Mutational analysis of a nanobody designed against a Cytophagales lipocalin-like protein

The target is a lipocalin-like domain-containing protein from Cytophagales.

Target sequence: MKHVVLLLSLLLVLACSKSDDTVSPNNLIGTWRLITYCKPASSSTCMTVDVPSNKGVFITFNYAGEFNEFYENTKPVEYSFLGCFGGNYKTEGNNIRIMAACMSSMNGKLIPLLSLTGNRLVLNPYSTGEYVFIRR

Starting nanobody sequence (each chain is numbered sequentially): QWQLVESGGGLVQAGGSLRLSCTASGFTVSSVVMGWYRQTAGNEREWVAFILEDGTLYYADSVKGRFTISRDNAKNTVYLQMNSLKPEDTAVYYCAAIRIPGRLTFHWGQGTPVTVSS

Modelled complex:
């Protein structure tokens, strides 16, 4: 009885380990804090911006396909990702399509997903540089 | 059950002004995000302005300083005051009620045409 239970527990651990080889949509789920980004300056250049530790710019992705952007102790004019509070998202290959209400196109914005780990997310929404997030 | 009715569109000379109105029924305009969009022939609708539940205002860069969104809760009506109109403002203007946060859901009016002649 105890040995059979131990073997089942070990098999479950091994099965979970095998799923770590691939980027999965579940790694995206949760709340991410923007820490640094390259804010667009001209057609192909940007200016590095660090978000102060006492200010919060957050984005969320949930299982219902909803995207939100919200702020603590700051405003979109100071620090932002898209500056467009919320909407929906869909993963499309190595990209995330975000459909937010203040976008000029109702088809949303196709955003390259440059890196996704358990604690780090890197996006390139304007094709000029990286937006770097850490998991909250 | 949710209905939005736009009015106030028309023909106006460049440099002129118009005020669009959007009267809602079936819900309270202060309970959701209200917005204005516009559409030219052969193009997708583009966003113009928002008023959030708490009264916070947002504008597209192309209309900042010229357009003002406002809300009259007693009349359950949202307005778009359009000043210093340009020929490129010519479009059909749509009012929208938008549920945010959560699932993005749009409820549209029928649209009101605006033509700005040079």
């Amino acid at each position: 009885m105890k040995h059979v239970v131990l073997l089942l527990s070990l098999l479950l651990v091994l099965a979970c380990s095998k799923s770590d080889d691939t980027v999965s949509p579940n790694n995206l789920i949760g709340t991410w804090r923007l820490i640094t980004y390259c804010k667009p300056a001209s057609s192909s250049t940007c200016m590095t911006v660090d978000v102060p530790s006492n200010k919060g710019v957050f984005i969320t992705f949930n299982y219902a396909g909803e995207f939100n952007e919200f702020y603590e102790n700051t405003k979109p004019v100071e620090y932002s990702f898209l500056g467009c509070f919320g909407g929906n998202y869909k993963t499309e290959g190595n990209n995330i399509r975000i459909m937010a209400a203040c976008m000029s196109s109702m088809n949303g914005k196709l955003i390259p997903l440059l890196s996704l780990t358990g604690n780090r997310l890197v996006l390139n929404p304007y094709s000029t540089g990286e937006y770097v997030f850490i998991r909250r | 059950q949710w209905q939005l009715v736009e009015s106030g569109g028309g023909l106006v000379q460049a440099g002129g002004s118009l005020r669009l109105s959007c009267t809602a029924s079936g819900f309270t305009v202060s309970s959701v995000v209200m917005g204005w969009y516009r559409q030219t022939a052969g193009n997708e609708r583009e966003w113009v302005a928002f008023i959030l539940e708490d009264g916070t205002l947002y504008y597209a860069d192309s209309v900042k300083g010229r357009f003002t969104i406002s809300r009259d809760n007693a009349k359950n009506t949202v307005y778009l005051q359009m000043n210093s109109l340009k020929p490129e403002d010519t479009a059909v203007y749509y009012c929208a009620a938008i549920r945010i946060p959560g699932r993005l859901t749009f409820h549209w009016g029928q649209g009101t045409p605006v033509t700005v002649s040079s």

All structures and binding effects described here come from predictions of the complex, not from measurements.

1. The first candidate changes F to L at position 50, in CDR2. The starting design cannot be placed reliably on the target, so the contacts of F50 are unknown. With this mutation, the complex is predicted to form more readily. L50 rests against target loop residues F85 and A101, where a smaller hydrophobic side chain may fit better than an aromatic ring. This candidate becomes the incumbent, the design on which further mutations are made.

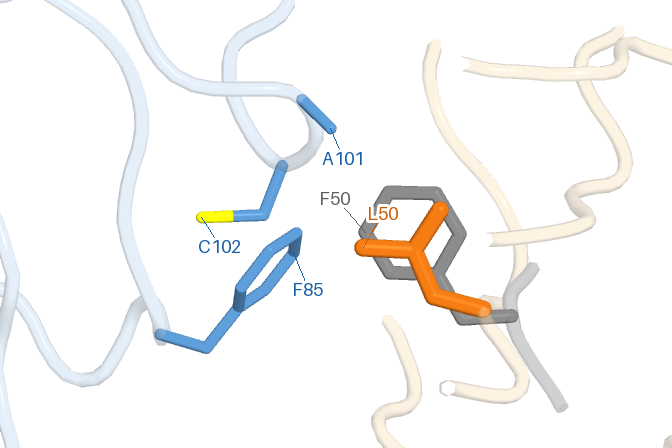
F to L at position 50, with the old side chain in gray, the new one in orange, and target F85, A101 and C102 in blue. Here and below, any dashes link polar atoms that lie close in one sampled model; the description keeps to bonds found in a majority of the models.

2. This candidate changes L to Y at position 104, in CDR3. L104 packs against target M99 and A100 and makes a backbone hydrogen bond to target N88. Per the model, the mutation probably lowers affinity. No dependable pose emerges, possibly because the bulkier ring cannot occupy the leucine's space while keeping the backbone aligned. L104 is retained.

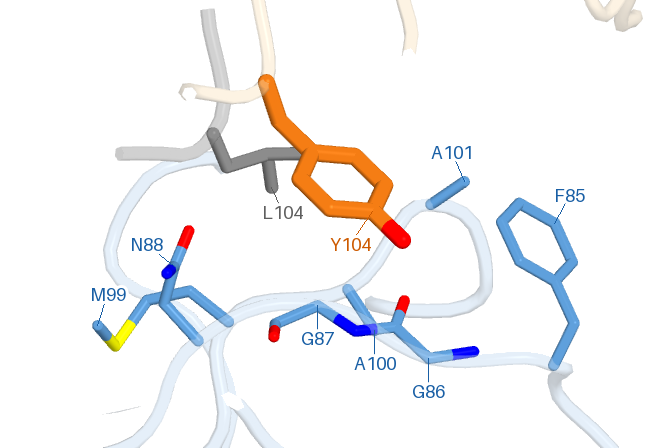
L to Y at position 104, shown with target N88, M99 and A100.

3. Two CDR3 mutations are combined, L to E at position 104 and F to N at position 106. L104 contacts target N88, M99 and A100, while F106 lies against target M106. The pair is expected to weaken the complex greatly, and the binder's placement becomes uncertain. Polar side chains probably suit this methionine-rich surface poorly, although the two effects cannot be separated. Neither mutation is kept.

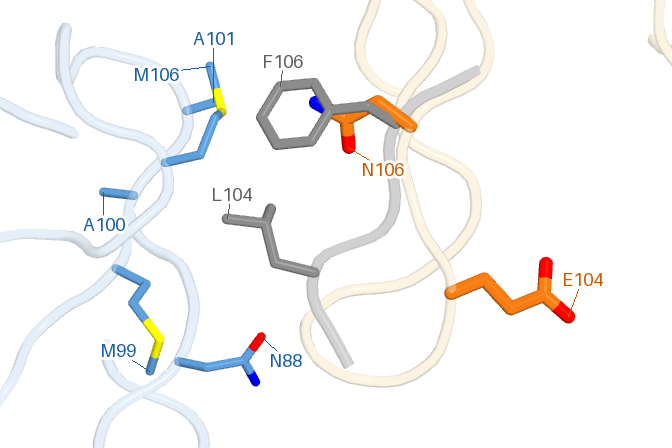
L to E at position 104 and F to N at position 106, overlaid on the incumbent's pose with target N88, M99, A100 and M106.

4. The next mutation is Y to N at position 58, in CDR2, where the tyrosine touches target F85. According to the structural model, it increases binding. N58 packs against target P76 and F85 and hydrogen-bonds to the backbone of target G83. Binder T56 also gains contact with P76 and F85, while binder I100 loses F85. The short amide plausibly lets CDR2 settle closer and anchors it to the target's main chain. This candidate becomes the incumbent.

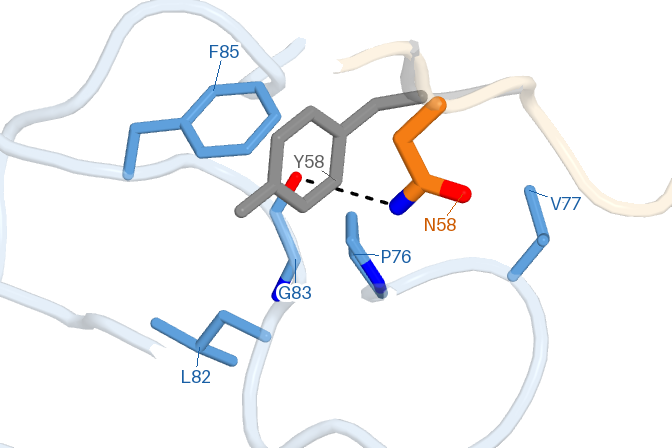
Y to N at position 58 near target P76, G83 and F85, with the previous binder overlaid on the new pose.

5. This candidate pairs L to W at position 52, in CDR2, with I to Q at position 98, in CDR3. L52 sits against target F85, and I98 only grazes target A101. The predicted effect is strongly affinity-reducing, and no reliable pose is found. Crowding by tryptophan, the added polarity of glutamine, or both could be responsible. The incumbent stands.

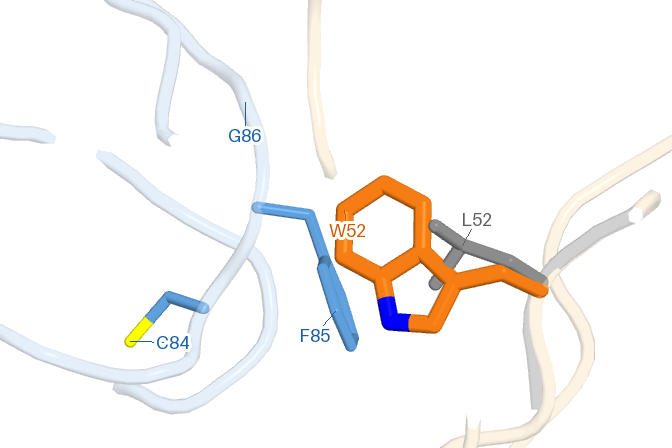
L to W at position 52, overlaid on the incumbent's pose with target C84, F85 and G86.

6. The mutation is I to A at position 100, a CDR3 residue lying against target G86. In the prediction, this binder underperforms the incumbent. The alanine makes no consistent contact, the pose shifts, and binder L50 loses target F85. Isoleucine's reach toward the glycine backbone may brace the binder in place. I100 is retained.

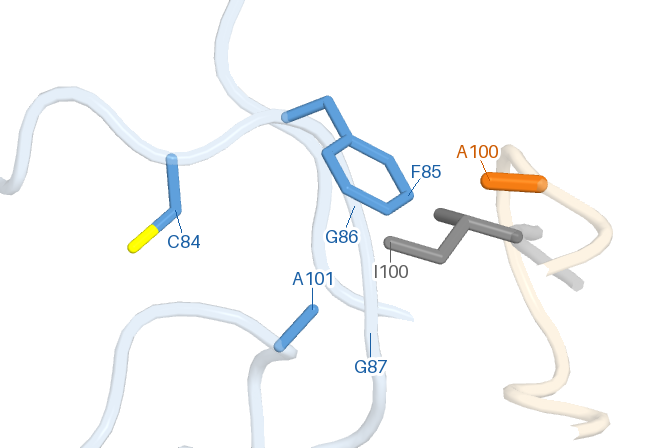
I to A at position 100, shown with target F85, G86 and G87.

7. This candidate changes T to R at position 56, in CDR2, where threonine contacts target P76 and F85. With arginine there, the complex is predicted to form far less readily. The binder has no dependable placement, perhaps because a long, positively charged side chain is hard to accommodate beside these two nonpolar rings. The mutation is discarded.

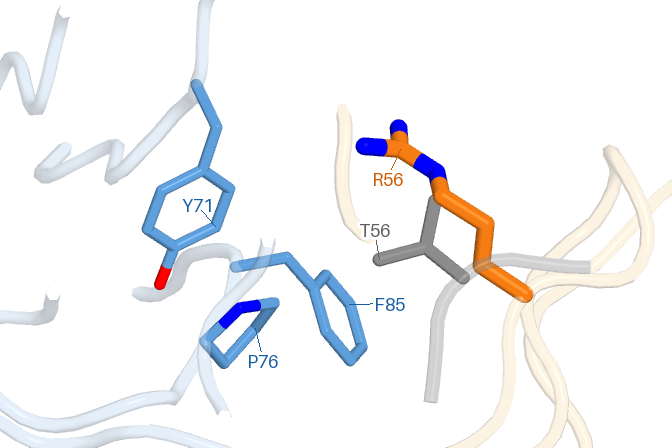
T to R at position 56, shown with target Y71, P76 and F85.

8. The next mutation is L to Y at position 52, replacing a leucine that touches target F85. Per the model, it probably lowers affinity. Y52 reaches target C84 as well as F85, but the pose moves. Binder Y37, L50 and I98 gain contacts with target M106, C102 and A101, respectively, while binder L50, T56 and F106 lose target F85, P76 and A101. Making room for the ring appears to cost more useful packing than it adds. L52 is retained.

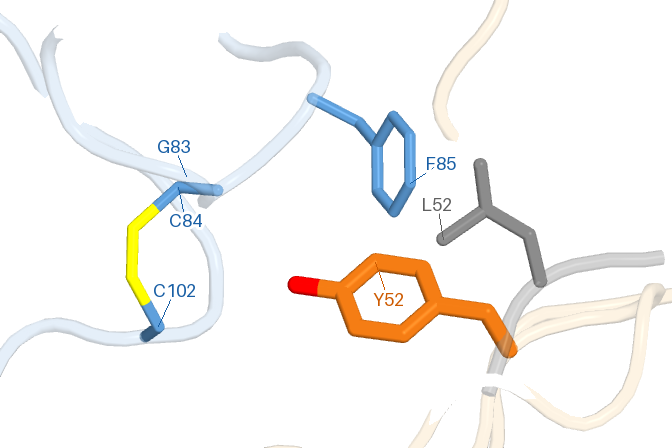
L to Y at position 52, shown with target C84, F85 and C102.

9. Two CDR3 mutations are combined, G to N at position 102 and L to N at position 104. Both original residues make backbone hydrogen bonds to target N88, and L104 also covers target M99 and A100. The pair is expected to weaken the complex substantially, and the pose becomes unreliable. Losing glycine's conformational freedom or leucine's hydrophobic packing could each unsettle the loop. Neither mutation is kept.

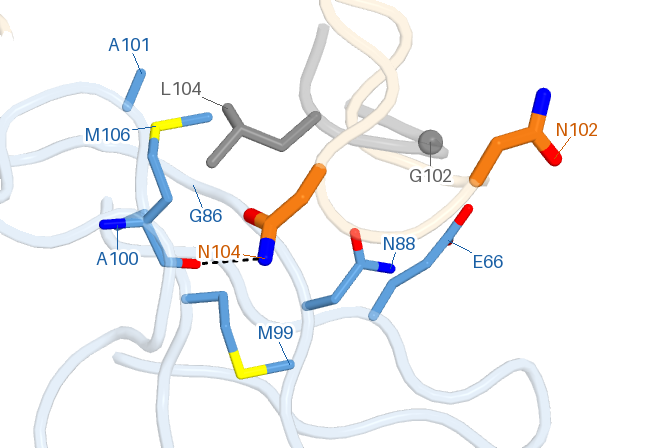
G to N at position 102 and L to N at position 104, shown with target E66, N88, M99 and A100.

10. This candidate changes T to D at position 56, where threonine meets target P76 and F85. According to the structural model, binding is essentially unaffected. D56 keeps the F85 contact but loses P76, suggesting that a short side chain is tolerated here even when charged. The incumbent keeps T56.

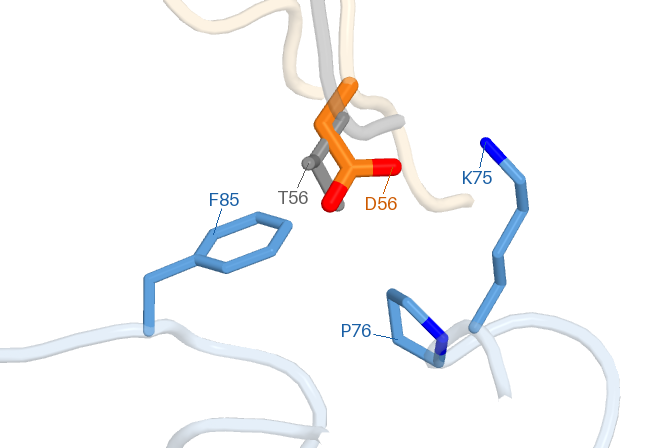
T to D at position 56, shown with target K75, P76 and F85.

11. Here T to D at position 56 is joined by N to W at position 58. Both original residues touch target P76 and F85, and N58 also bonds to the backbone of target G83. The predicted effect is affinity-reducing. W58 spreads across target Y71, P76, G83, C84 and F85, and binder V33 gains F85, but the hydrogen bond disappears and D56 has no stable contact. Because the aspartate alone is about neutral, tryptophan is the likelier cause, its broader packing apparently failing to replace the polar anchor. The incumbent stands.

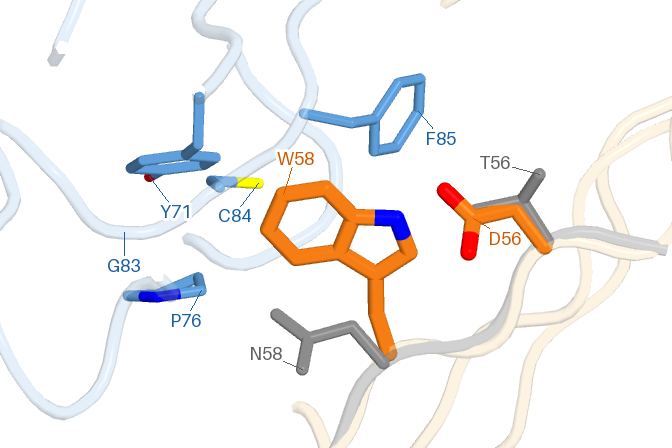
T to D at position 56 and N to W at position 58 near target Y71, P76, G83 and F85, with the incumbent overlaid on the new pose.

12. The mutation is Y to I at position 59, a CDR2 residue resting on target V77. In the prediction, this binder falls far short of the incumbent and has no reliable pose. That contact alone hardly explains so large an effect, and the tyrosine may also support the shape of CDR2. Y59 is retained.

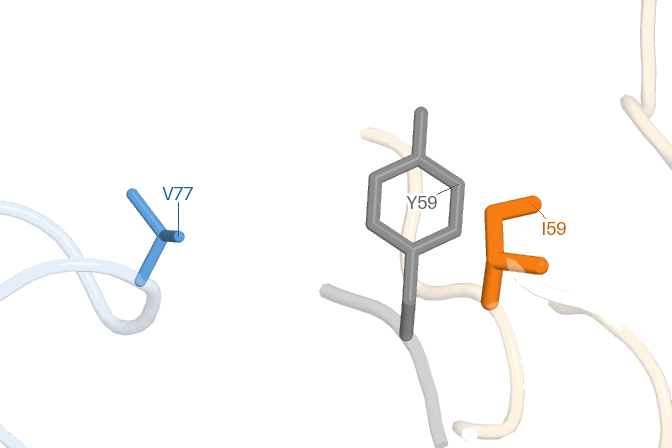
Y to I at position 59, shown with target V77.

13. This candidate changes L to G at position 50, where leucine contacts target F85 and A101. With glycine there, the complex is predicted to form much less readily. The placement is uncertain, but removing the side chain probably leaves a gap between those target residues. Since phenylalanine also fares worse than leucine, an intermediate size seems preferred. L50 is retained.

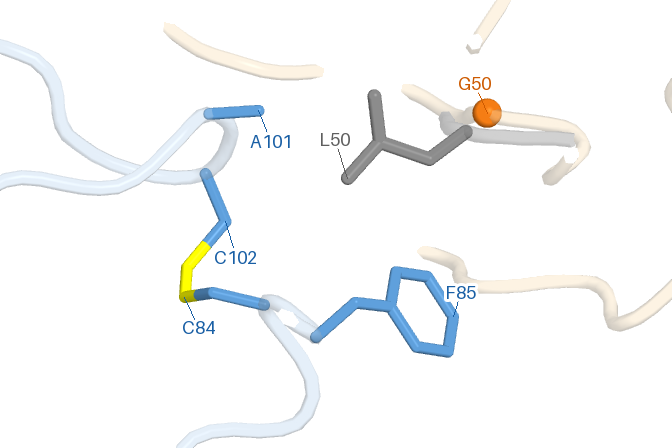
L to G at position 50, overlaid on the incumbent's pose with target F85, A101 and C102.

14. This candidate pairs T to L at position 56 with P to K at position 101, in CDR3. T56 touches target P76 and F85, whereas P101 has no consistent contact. Per the model, the pair probably boosts affinity. L56 keeps both contacts and adds target Y71, K101 just brushes target E66, and binder I100 regains target F85. Wider hydrophobic packing, charge attraction or a loop freed from proline could each contribute, and neither mutation is tested alone. Both are carried into the new incumbent.

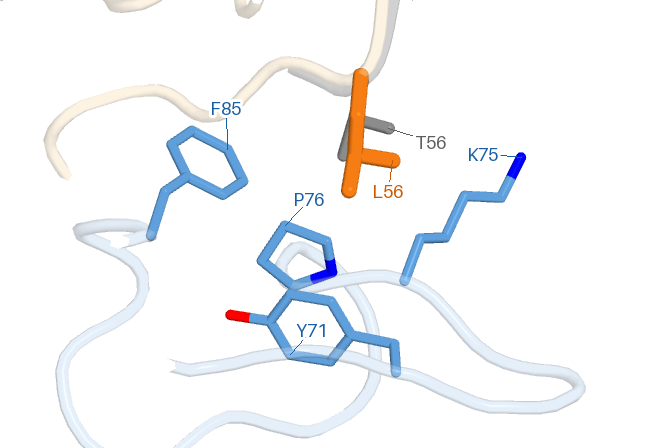
T to L at position 56, shown with target Y71, P76 and F85.

15. The next mutation is R to G at position 103, a CDR3 residue in only marginal contact with target N88. It is expected to weaken the complex. G103 skims target E66 and N88, while binder G102 loses its backbone hydrogen bond to N88 and binder I100 loses target F85. A second consecutive glycine may leave the loop too flexible to hold these neighbors in position. R103 is retained.

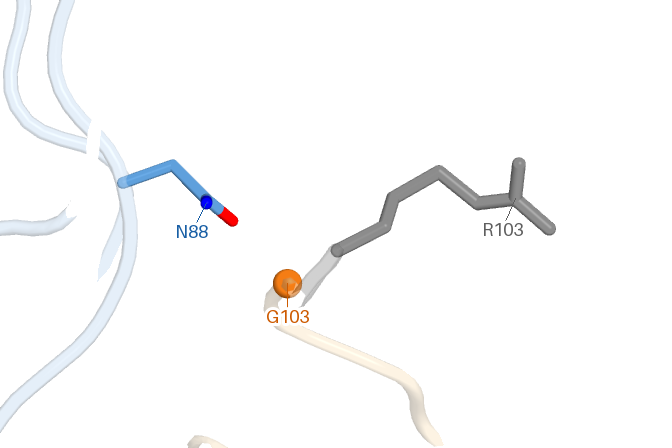
R to G at position 103, shown with target N88.

16. This candidate changes N to Y at position 58, restoring the starting residue. N58 contacts target P76 and F85 and bonds to the backbone of target G83. According to the structural model, the mutation sharply decreases binding. Y58 touches only F85. Binder V33 gains that residue too, but binder L56 loses it and binder I100 loses target G86. As with tryptophan, the ring seems to sacrifice the hydrogen bond and displace neighboring packing. N58 is retained.

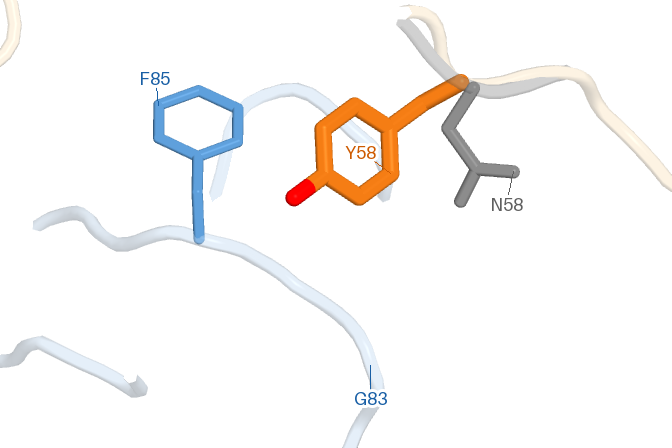
N to Y at position 58 near target G83 and F85, with the incumbent overlaid on the new pose.

The best design is candidate 14, which carries F to L at position 50, T to L at position 56, Y to N at position 58 and P to K at position 101. It is predicted to bind far better than the starting design, with moderate confidence in the modelled interface.

Final nanobody sequence: QWQLVESGGGLVQAGGSLRLSCTASGFTVSSVVMGWYRQTAGNEREWVALILEDGLLNYADSVKGRFTISRDNAKNTVYLQMNSLKPEDTAVYYCAAIRIKGRLTFHWGQGTPVTVSS

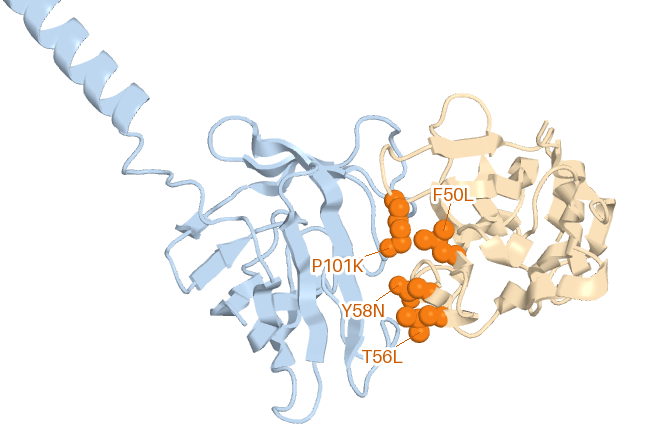
The final complex, with the target in pale blue, the binder in pale orange and the side chains that differ from the start as orange spheres.

The predictions favor a binder that surrounds target F85 with medium-sized aliphatic side chains, here L50, L52, L56 and I100, and uses the compact amide of N58 to reach the backbone of target G83. In CDR3, they favor backbone hydrogen bonds from G102 to target E66 and N88 and from L104 to N88, with hydrophobic L104 and F106 covering target M99, A100, A101 and M106. The binder's framework, left unmutated, adds a hydrogen bond from Y37 to the backbone of target A101 and packing of W47 against target C102. Binder Y59 and R103 appear worth keeping despite their limited contact. The predictions disfavor aromatic rings at binder positions 50, 52, 58 and 104, arginine at 56, very small residues at 50, 100 and 103, and the paired polar substitutions tried at 102, 104 and 106.